# Side-chain substitutions in a nanobody against a PD(D/E)XK endonuclease domain

A surface that mixes hydrocarbon with charges of both signs poses a chemical problem: a binder must cover the oily groups without stranding polar ones away from water. Here that surface belongs to a bacterial PD(D/E)XK endonuclease domain-containing protein. All structures and binding effects below are computed, not measured.

Target sequence: MRSIGQRGELLVAERLIAHGWGVAHPLSDTARFDLLTVKGDRLLRVQVKSTQKQHSYKDSRPHYQFQLAHGLSSKKRYDPHDVDFFICCALDTQKFWVIPYGAIRSLTLKIYNGKTGKIHAYREAWHLLECDKE

Starting nanobody: QVQLVESGGGLVQAGGSLRLSCAASRSDIVLASMGWYRQAPGKQRELVADIYGPDNTKYADSVKGRFTIARDNAKNTAYLQMNSLKPEDTAVYYCNAKPYGILAKDLWGQGTQVTVSS

Here is the predicted structure of the unmutated complex.
């Protein structure tokens, strides 16, 4: 009974817990985020995006692709007051990218193999969830 | 703690330009927004400019077309380019930043004086 999205949320929740964060799941289907995560005074709204494998088009290199938008026929950005972080999860390799809302430049995120581009800075970037540590 | 340090204020003649900078004391923290407020003598503090996310800029009506806000997220630094300055722009300018999170409290700089002479 587990969808790709449910599997991603569970994996992200486990990783958050492993990094010392409390995790809550909204009971309502109308919630505008997938998880709330808490540590000390930090309470963050997390949108989880999951994919099962890399896309491979005929004329492009294989890549993971995540839709950082909502809506069915007319894709829209999430409201900046509804989401603090996107956490993208590749289920086949259990790779994670922790991406603050403000770092998103397009509604479709493509992540190629290797370490090219600024997206590499968000690979396993769980430390970005913390605001102020002395 | 994260602190905001402003620079770039001063005295300038009307029609001139200034560029304000605001740097967070840590570059490894992620801020949801950065911006400026100003307070002239005898007036309440007002929003001048704010940038949140890639496309969400806000400007006070009195500065639209003259001021431009930008940020360098890698350095946690915001810039306010102030062109065509008027005596009415004279104020203390305060940097403001908001961390991510529902319970996050605004961060404020100490303020920098901008004086525009006729």
């Amino acid at each position: 009974m587990r969808s790709i999205g449910q599997r991603g949320e569970l994996l992200v929740a486990e990783r958050l817990i492993a990094h010392g964060w409390g995790v809550a799941h909204p009971l309502s289907d109308t919630a505008r985020f997938d998880l709330l995560t808490v540590k000390g005074d930090r309470l963050l709204r997390v949108q989880v995006k999951s994919t099962q494998k890399q896309h491979s088009y005929k004329d492009s290199r294989p890549h993971y692709q995540f839709q950082l938008a909502h809506g069915l026929s007319s894709k829209k950005r999430y409201d900046p007051h509804d989401v603090d972080f996107f956490i993208c999860c590749a289920l086949d390799t259990q790779k994670f990218w922790v991406i603050p809302y403000g770092a998103i430049r397009s509604l479709t995120l493509k992540i190629y193999n290797g370490k090219t581009g600024k997206i590499h800075a968000y690979r396993e970037a769980w430390h970005l969830l913390e605001c102020d540590k002395e | 703690q994260v602190q905001l340090v402003e620079s770039g204020g001063g005295l300038v003649q009307a029609g001139g330009s200034l560029r304000l900078s605001c740097a967070a004391s840590r570059s490894d923290i992620v801020l949801a927004s950065m911006g400026w407020y100003r307070q002239a003598p005898g007036k309440q503090r007002e929003l001048v400019a704010d940038i949140y996310g890639p496309d969400n800029t806000k400007y006070a009506d009195s500065v639209k077309g003259r001021f431009t806000i930008a940020r360098d997220n890698a350095k946690n630094t915001a810039y306010l380019q102030m062109n065509s300055l008027k005596p009415e722009d004279t104020a203390v300018y305060y940097c403001n930043a908001k961390p991510y999170g529902i319970l996050a409290k605004d961060l404020w700089g100490q303020g920098t004086q901008v004086t525009v002479s006729s």

Numbering is sequential along each chain, rather than by an antibody scheme. Residues belong to the nanobody unless marked as the target's. Each round modifies the template, the best design so far.

## Round 1: Arg30 and Phe54

With arginine in place of Val30 and phenylalanine in place of Pro54, predicted affinity drops sharply. No reliable binding arrangement emerges. In the template, Val30 of CDR1 rests against target Pro100 and Leu128, and Pro54 of CDR2 against target Arg105. A long, charged arginine may suit the first, nonpolar patch poorly, though the substitutions are not separated.

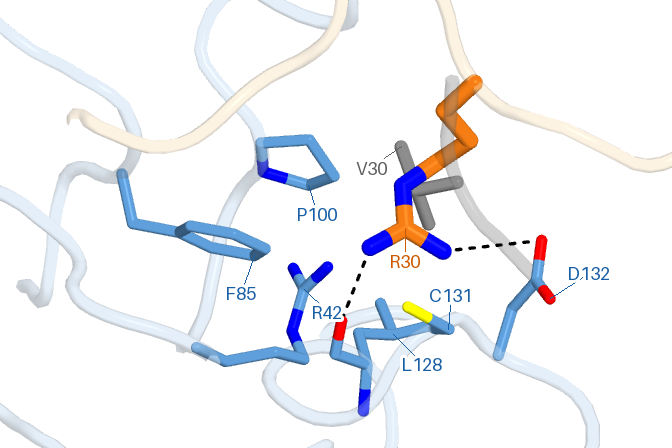
Arginine replacing Val30 near target Pro100 and Leu128, with the old side chain gray, the new one orange and target residues blue. Dashes in these pictures mark polar contacts in a single prediction; the text goes by what most predictions agree on, which may be fewer bonds.

## Round 2: Ser55 and Glu100

With serine in place of Asp55 and glutamate in place of Tyr100, engagement likely fades greatly. The complex cannot be modelled with confidence. Asp55 only grazes target Arg77, but Tyr100 of CDR3 lies against target Asp84, Phe85, Pro100 and Tyr101 and hydrogen-bonds to the target's Gly102 backbone. Glutamate would remove the ring and bring like charges together.

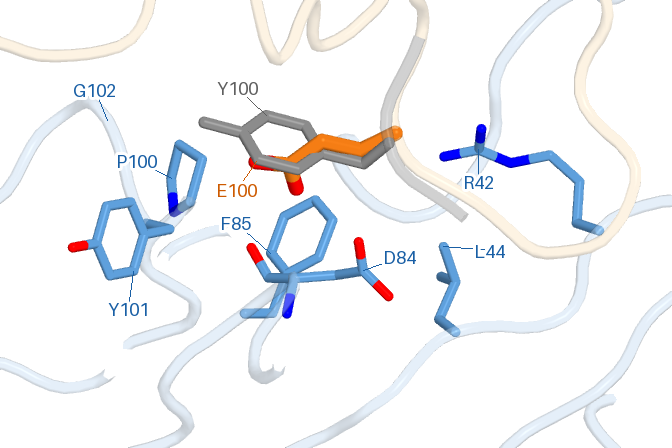
Glutamate replacing Tyr100, overlaid on the template's pose, near target Asp84, Phe85 and Tyr101.

## Round 3: His100 and Lys101

Following histidine in place of Tyr100 and lysine in place of Gly101, computed affinity turns out far lower. The nanobody's placement becomes uncertain. Histidine lacks tyrosine's reach, while lysine may crowd the point where the Gly101 backbone hydrogen-bonds to target Asp84.

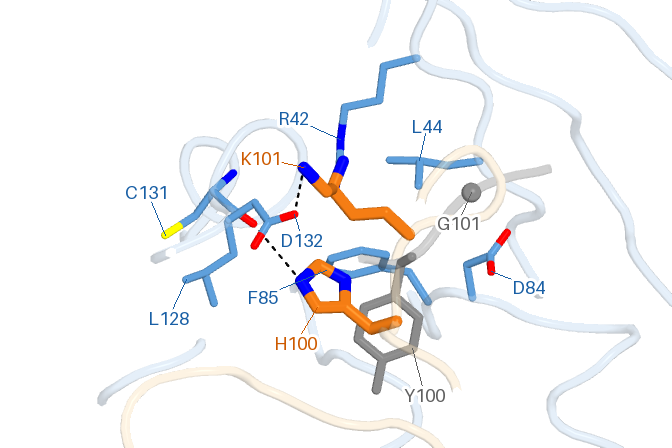
Histidine and lysine replacing Tyr100 and Gly101 near target Arg42, Asp84 and Phe85.

## Round 4: Met30 and Tyr102

With methionine in place of Val30 and tyrosine in place of Ile102, the predicted hold is weaker. Tyr102 keeps isoleucine's backbone bond to target Leu43 and its packing against target Leu43 and Arg45. Met30, however, loses target Leu128. Although Asn56 gains target Arg77, the salt bridge from Arg26 to target Asp132 and the backbone bond from Tyr100 to target Arg42 disappear, suggesting a disturbed fit.

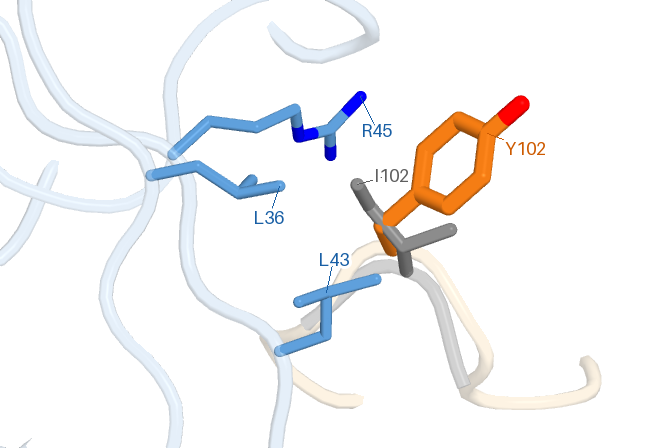
Tyrosine replacing Ile102 beside target Leu36, Leu43 and Arg45.

## Round 5: Asp56 and Pro106

Checked in silico, aspartate in place of Asn56 with proline in place of Asp106 looks like a wash. Neither original residue touches the target steadily, and afterward Asp56 merely brushes target Pro80. The starting design remains the template.

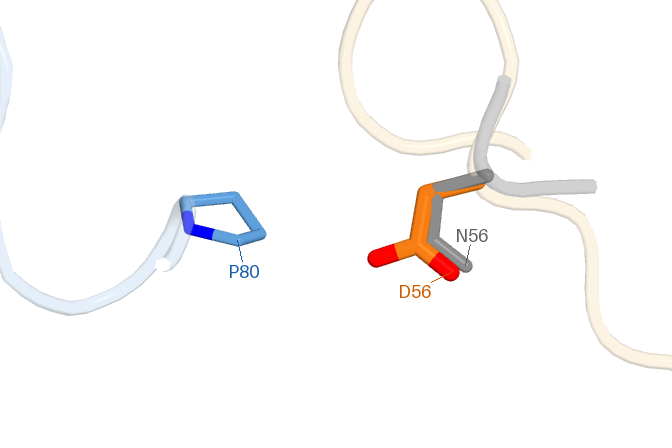
Aspartate replacing Asn56 near target Pro80.

## Round 6: Phe26 and Ile100

With phenylalanine in place of Arg26 and isoleucine in place of Tyr100, predicted affinity falls steeply. No dependable complex forms in the model. Phenylalanine cannot make the salt bridge to target Asp132, and isoleucine offers neither tyrosine's flat ring nor its hydroxyl. Either loss could contribute.

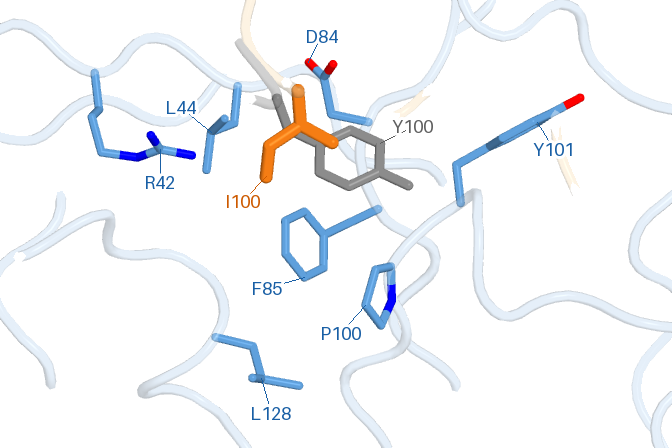
Isoleucine replacing Tyr100 near target Asp84, Phe85 and Pro100.

## Round 7: Pro102 and Tyr103

With proline in place of Ile102 and tyrosine in place of Leu103, engagement likely fades markedly. The binding geometry is unresolved. Both original side chains lie against target Leu43, and Ile102 also bonds to its backbone. Proline has no amide hydrogen and restricts the chain, so it may disrupt that pairing.

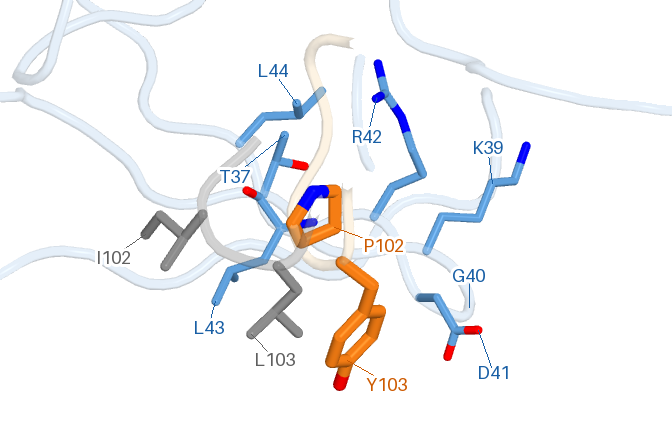
Proline and tyrosine replacing Ile102 and Leu103, overlaid on the template's pose, near target Arg42 and Leu43.

## Round 8: Phe28 and Val52

Following phenylalanine in place of Asp28 and valine in place of Tyr52, computed affinity turns out essentially unchanged. Asp28 skims target Leu128, and Phe28 adds only glancing contacts with target Asp132, Lys133 and Glu134. Val52 gives up tyrosine's packing on target Pro80 and Tyr101, so that packing may be dispensable, unless the substitutions offset each other.

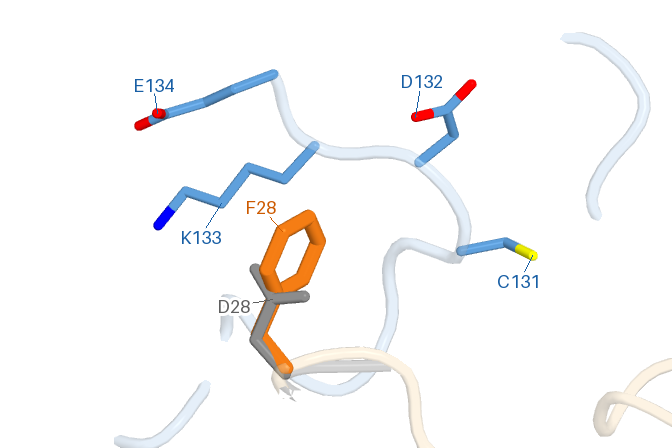
Phenylalanine replacing Asp28 near target Asp132, Lys133 and Glu134.

## Round 9: Tyr28 and Ile30

With tyrosine in place of Asp28 and isoleucine in place of Val30, the predicted hold is about the same. Ile30 preserves valine's nonpolar contacts with target Pro100 and Leu128, while Tyr28 only skims the surface. Arg26 loses its salt bridge, which therefore seems inessential.

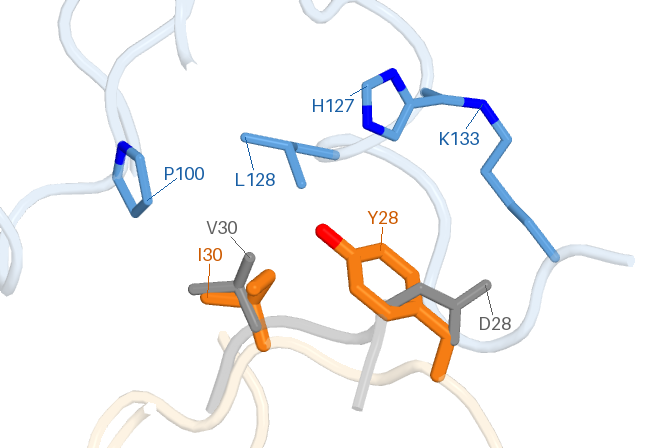
Isoleucine and tyrosine replacing Val30 and Asp28 near target Pro100, Leu128 and Lys133.

## Round 10: Leu29 and Lys101

Checked in silico, leucine in place of Ile29 with lysine in place of Gly101 looks like a major downgrade. No convincing placement is found. Ile29 packs against target Cys131, and leucine is a conservative replacement. Suspicion falls on lysine, shared with round 3, because position 101 may need glycine's small size or flexibility.

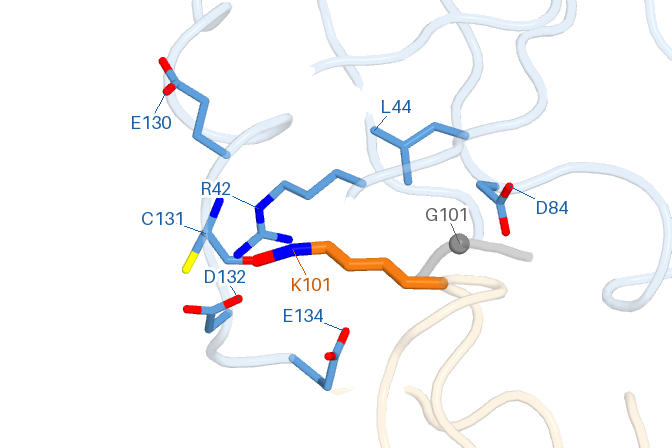
Lysine replacing Gly101 near target Arg42, Leu44 and Asp84.

## Round 11: Lys53 and Glu103

With lysine in place of Gly53 and glutamate in place of Leu103, predicted affinity goes far down. The model settles on no trustworthy arrangement. Gly53 just reaches target Gly102, perhaps leaving little room for lysine. Glutamate replaces a nonpolar partner of target Leu43 and may be repelled by target Asp41.

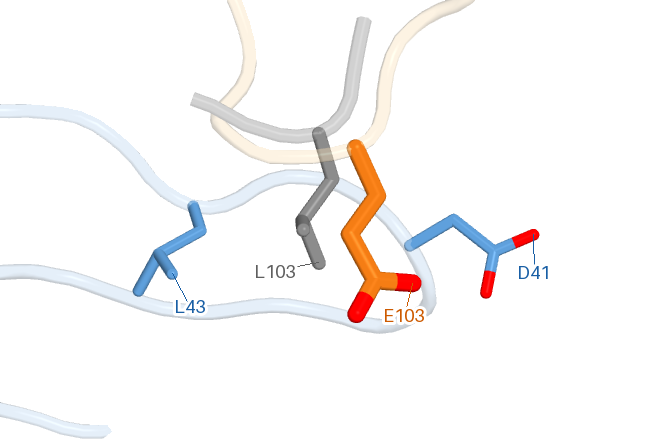
Glutamate replacing Leu103, overlaid on the template's pose, near target Asp41 and Leu43.

## Round 12: Phe54 and Arg103

With phenylalanine in place of Pro54 and arginine in place of Leu103, engagement likely intensifies. Phe54 packs on target Arg105 as proline did, and its broad ring may suit arginine's flat, charged end. Arg103 gives up target Leu43 and finds no steady partner, so the contacts do not establish the source of the gain. Phe54 is evidently tolerated, pointing to Arg30 as the likelier trouble in round 1. This variant becomes the template.

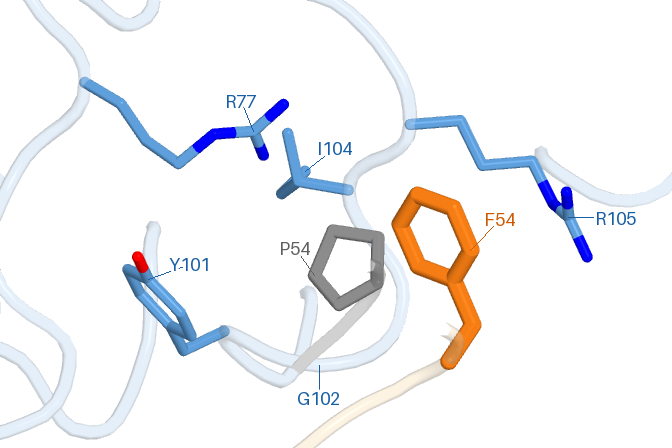
Phenylalanine replacing Pro54 near target Arg77, Tyr101 and Arg105.

## Round 13: His30 and Arg98

Following histidine in place of Val30 and arginine in place of Lys98, computed affinity turns out much the same. His30 retains target Pro100 and Leu128, and position 98 has no steady contact either way. Tyr52 trades target Tyr101 for target His81, while Tyr100 picks up target Tyr101. Neither substitution is kept.

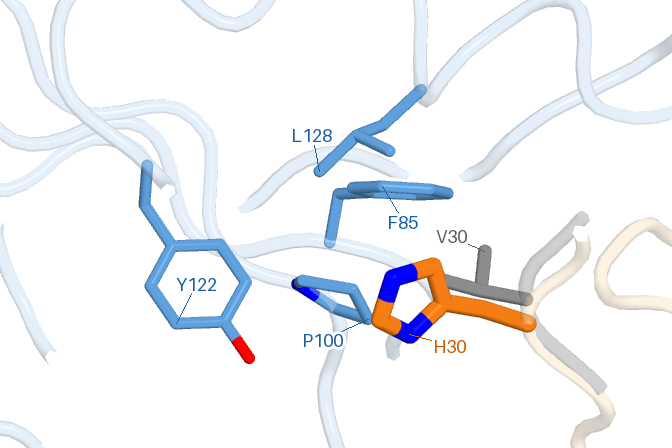
Histidine replacing Val30 near target Pro100, Tyr122 and Leu128.

## Round 14: His30 and Asp56

With histidine in place of Val30 and aspartate in place of Asn56, the predicted hold is stronger. His30 keeps target Pro100 and exchanges target Leu128 for target Tyr122, a plausible ring-to-ring partner. Asp56, like asparagine, only brushes target Pro80. Phe54 gains target Arg77 and Tyr101 as Tyr52 moves from the latter to target His81. Each substitution has appeared in a neutral pair, so the benefit may depend on context. Both enter the template.

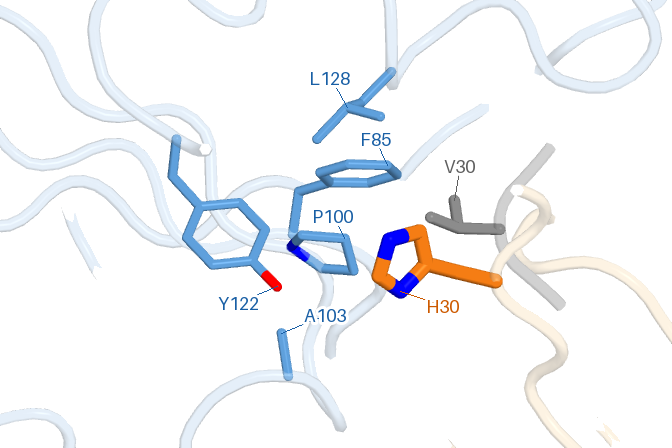
Histidine replacing Val30 near target Phe85, Pro100 and Tyr122.

## Round 15: Ser99 and Leu100

Checked in silico, serine in place of Pro99 with leucine in place of Tyr100 looks like a downgrade. Ser99 loses proline's contact with target Cys131. Leu100 keeps the backbone bond to target Arg42 and some packing, but loses target Tyr101 and the bond to target Gly102. The nanobody shifts, and Phe54 leaves target Arg105 for other neighbors. Hydrocarbon alone seems an incomplete substitute for tyrosine, though serine may share the cost.

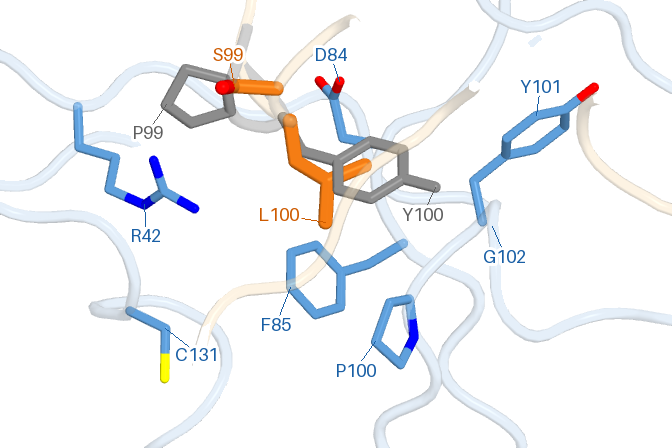
Leucine and serine replacing Tyr100 and Pro99 near target Arg42, Pro100 and Cys131.

## What the predictions favor

The best design comes from round 14. It carries His30, Phe54, Asp56 and Arg103, has a confidently modelled interface, and is predicted to bind far better than the start.

Final nanobody: QVQLVESGGGLVQAGGSLRLSCAASRSDIHLASMGWYRQAPGKQRELVADIYGFDDTKYADSVKGRFTIARDNAKNTAYLQMNSLKPEDTAVYYCNAKPYGIRAKDLWGQGTQVTVSS

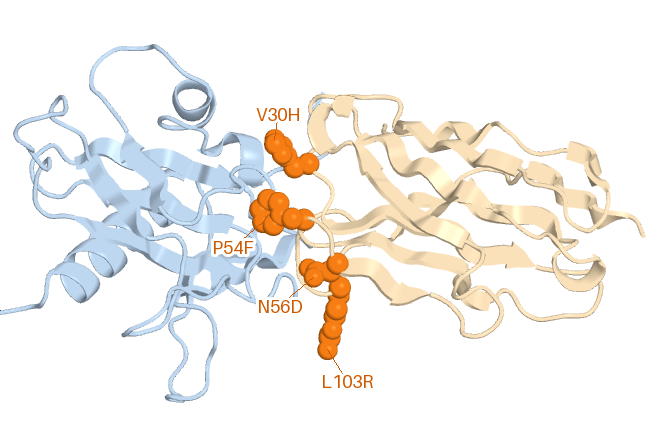
The final complex, with the target pale blue, the nanobody pale orange and side chains that differ from the start as orange spheres.

The predictions favor an intact CDR3 core. Tyr100 supplies a ring and a hydroxyl, Gly101 a backbone bond to target Asp84, and Ile102 packing and backbone pairing with target Leu43. Pro99 and Ile29 provide nonpolar cover for target Cys131.

Around this core, they favor an aromatic ring at 54, against target Arg77, Tyr101, Gly102, Ile104 and Arg105, and a compact residue at 30, with histidine reaching target Tyr122. Complementary charges complete the modelled interface: Asp55 pairs with target Arg105, and Arg26 with target Glu134.

They argue against replacing Tyr100, placing lysine at 53 or 101, proline at 102, tyrosine or glutamate at 103, or long side chains at 30. Because every substitution comes paired with another, these cautions remain inferences.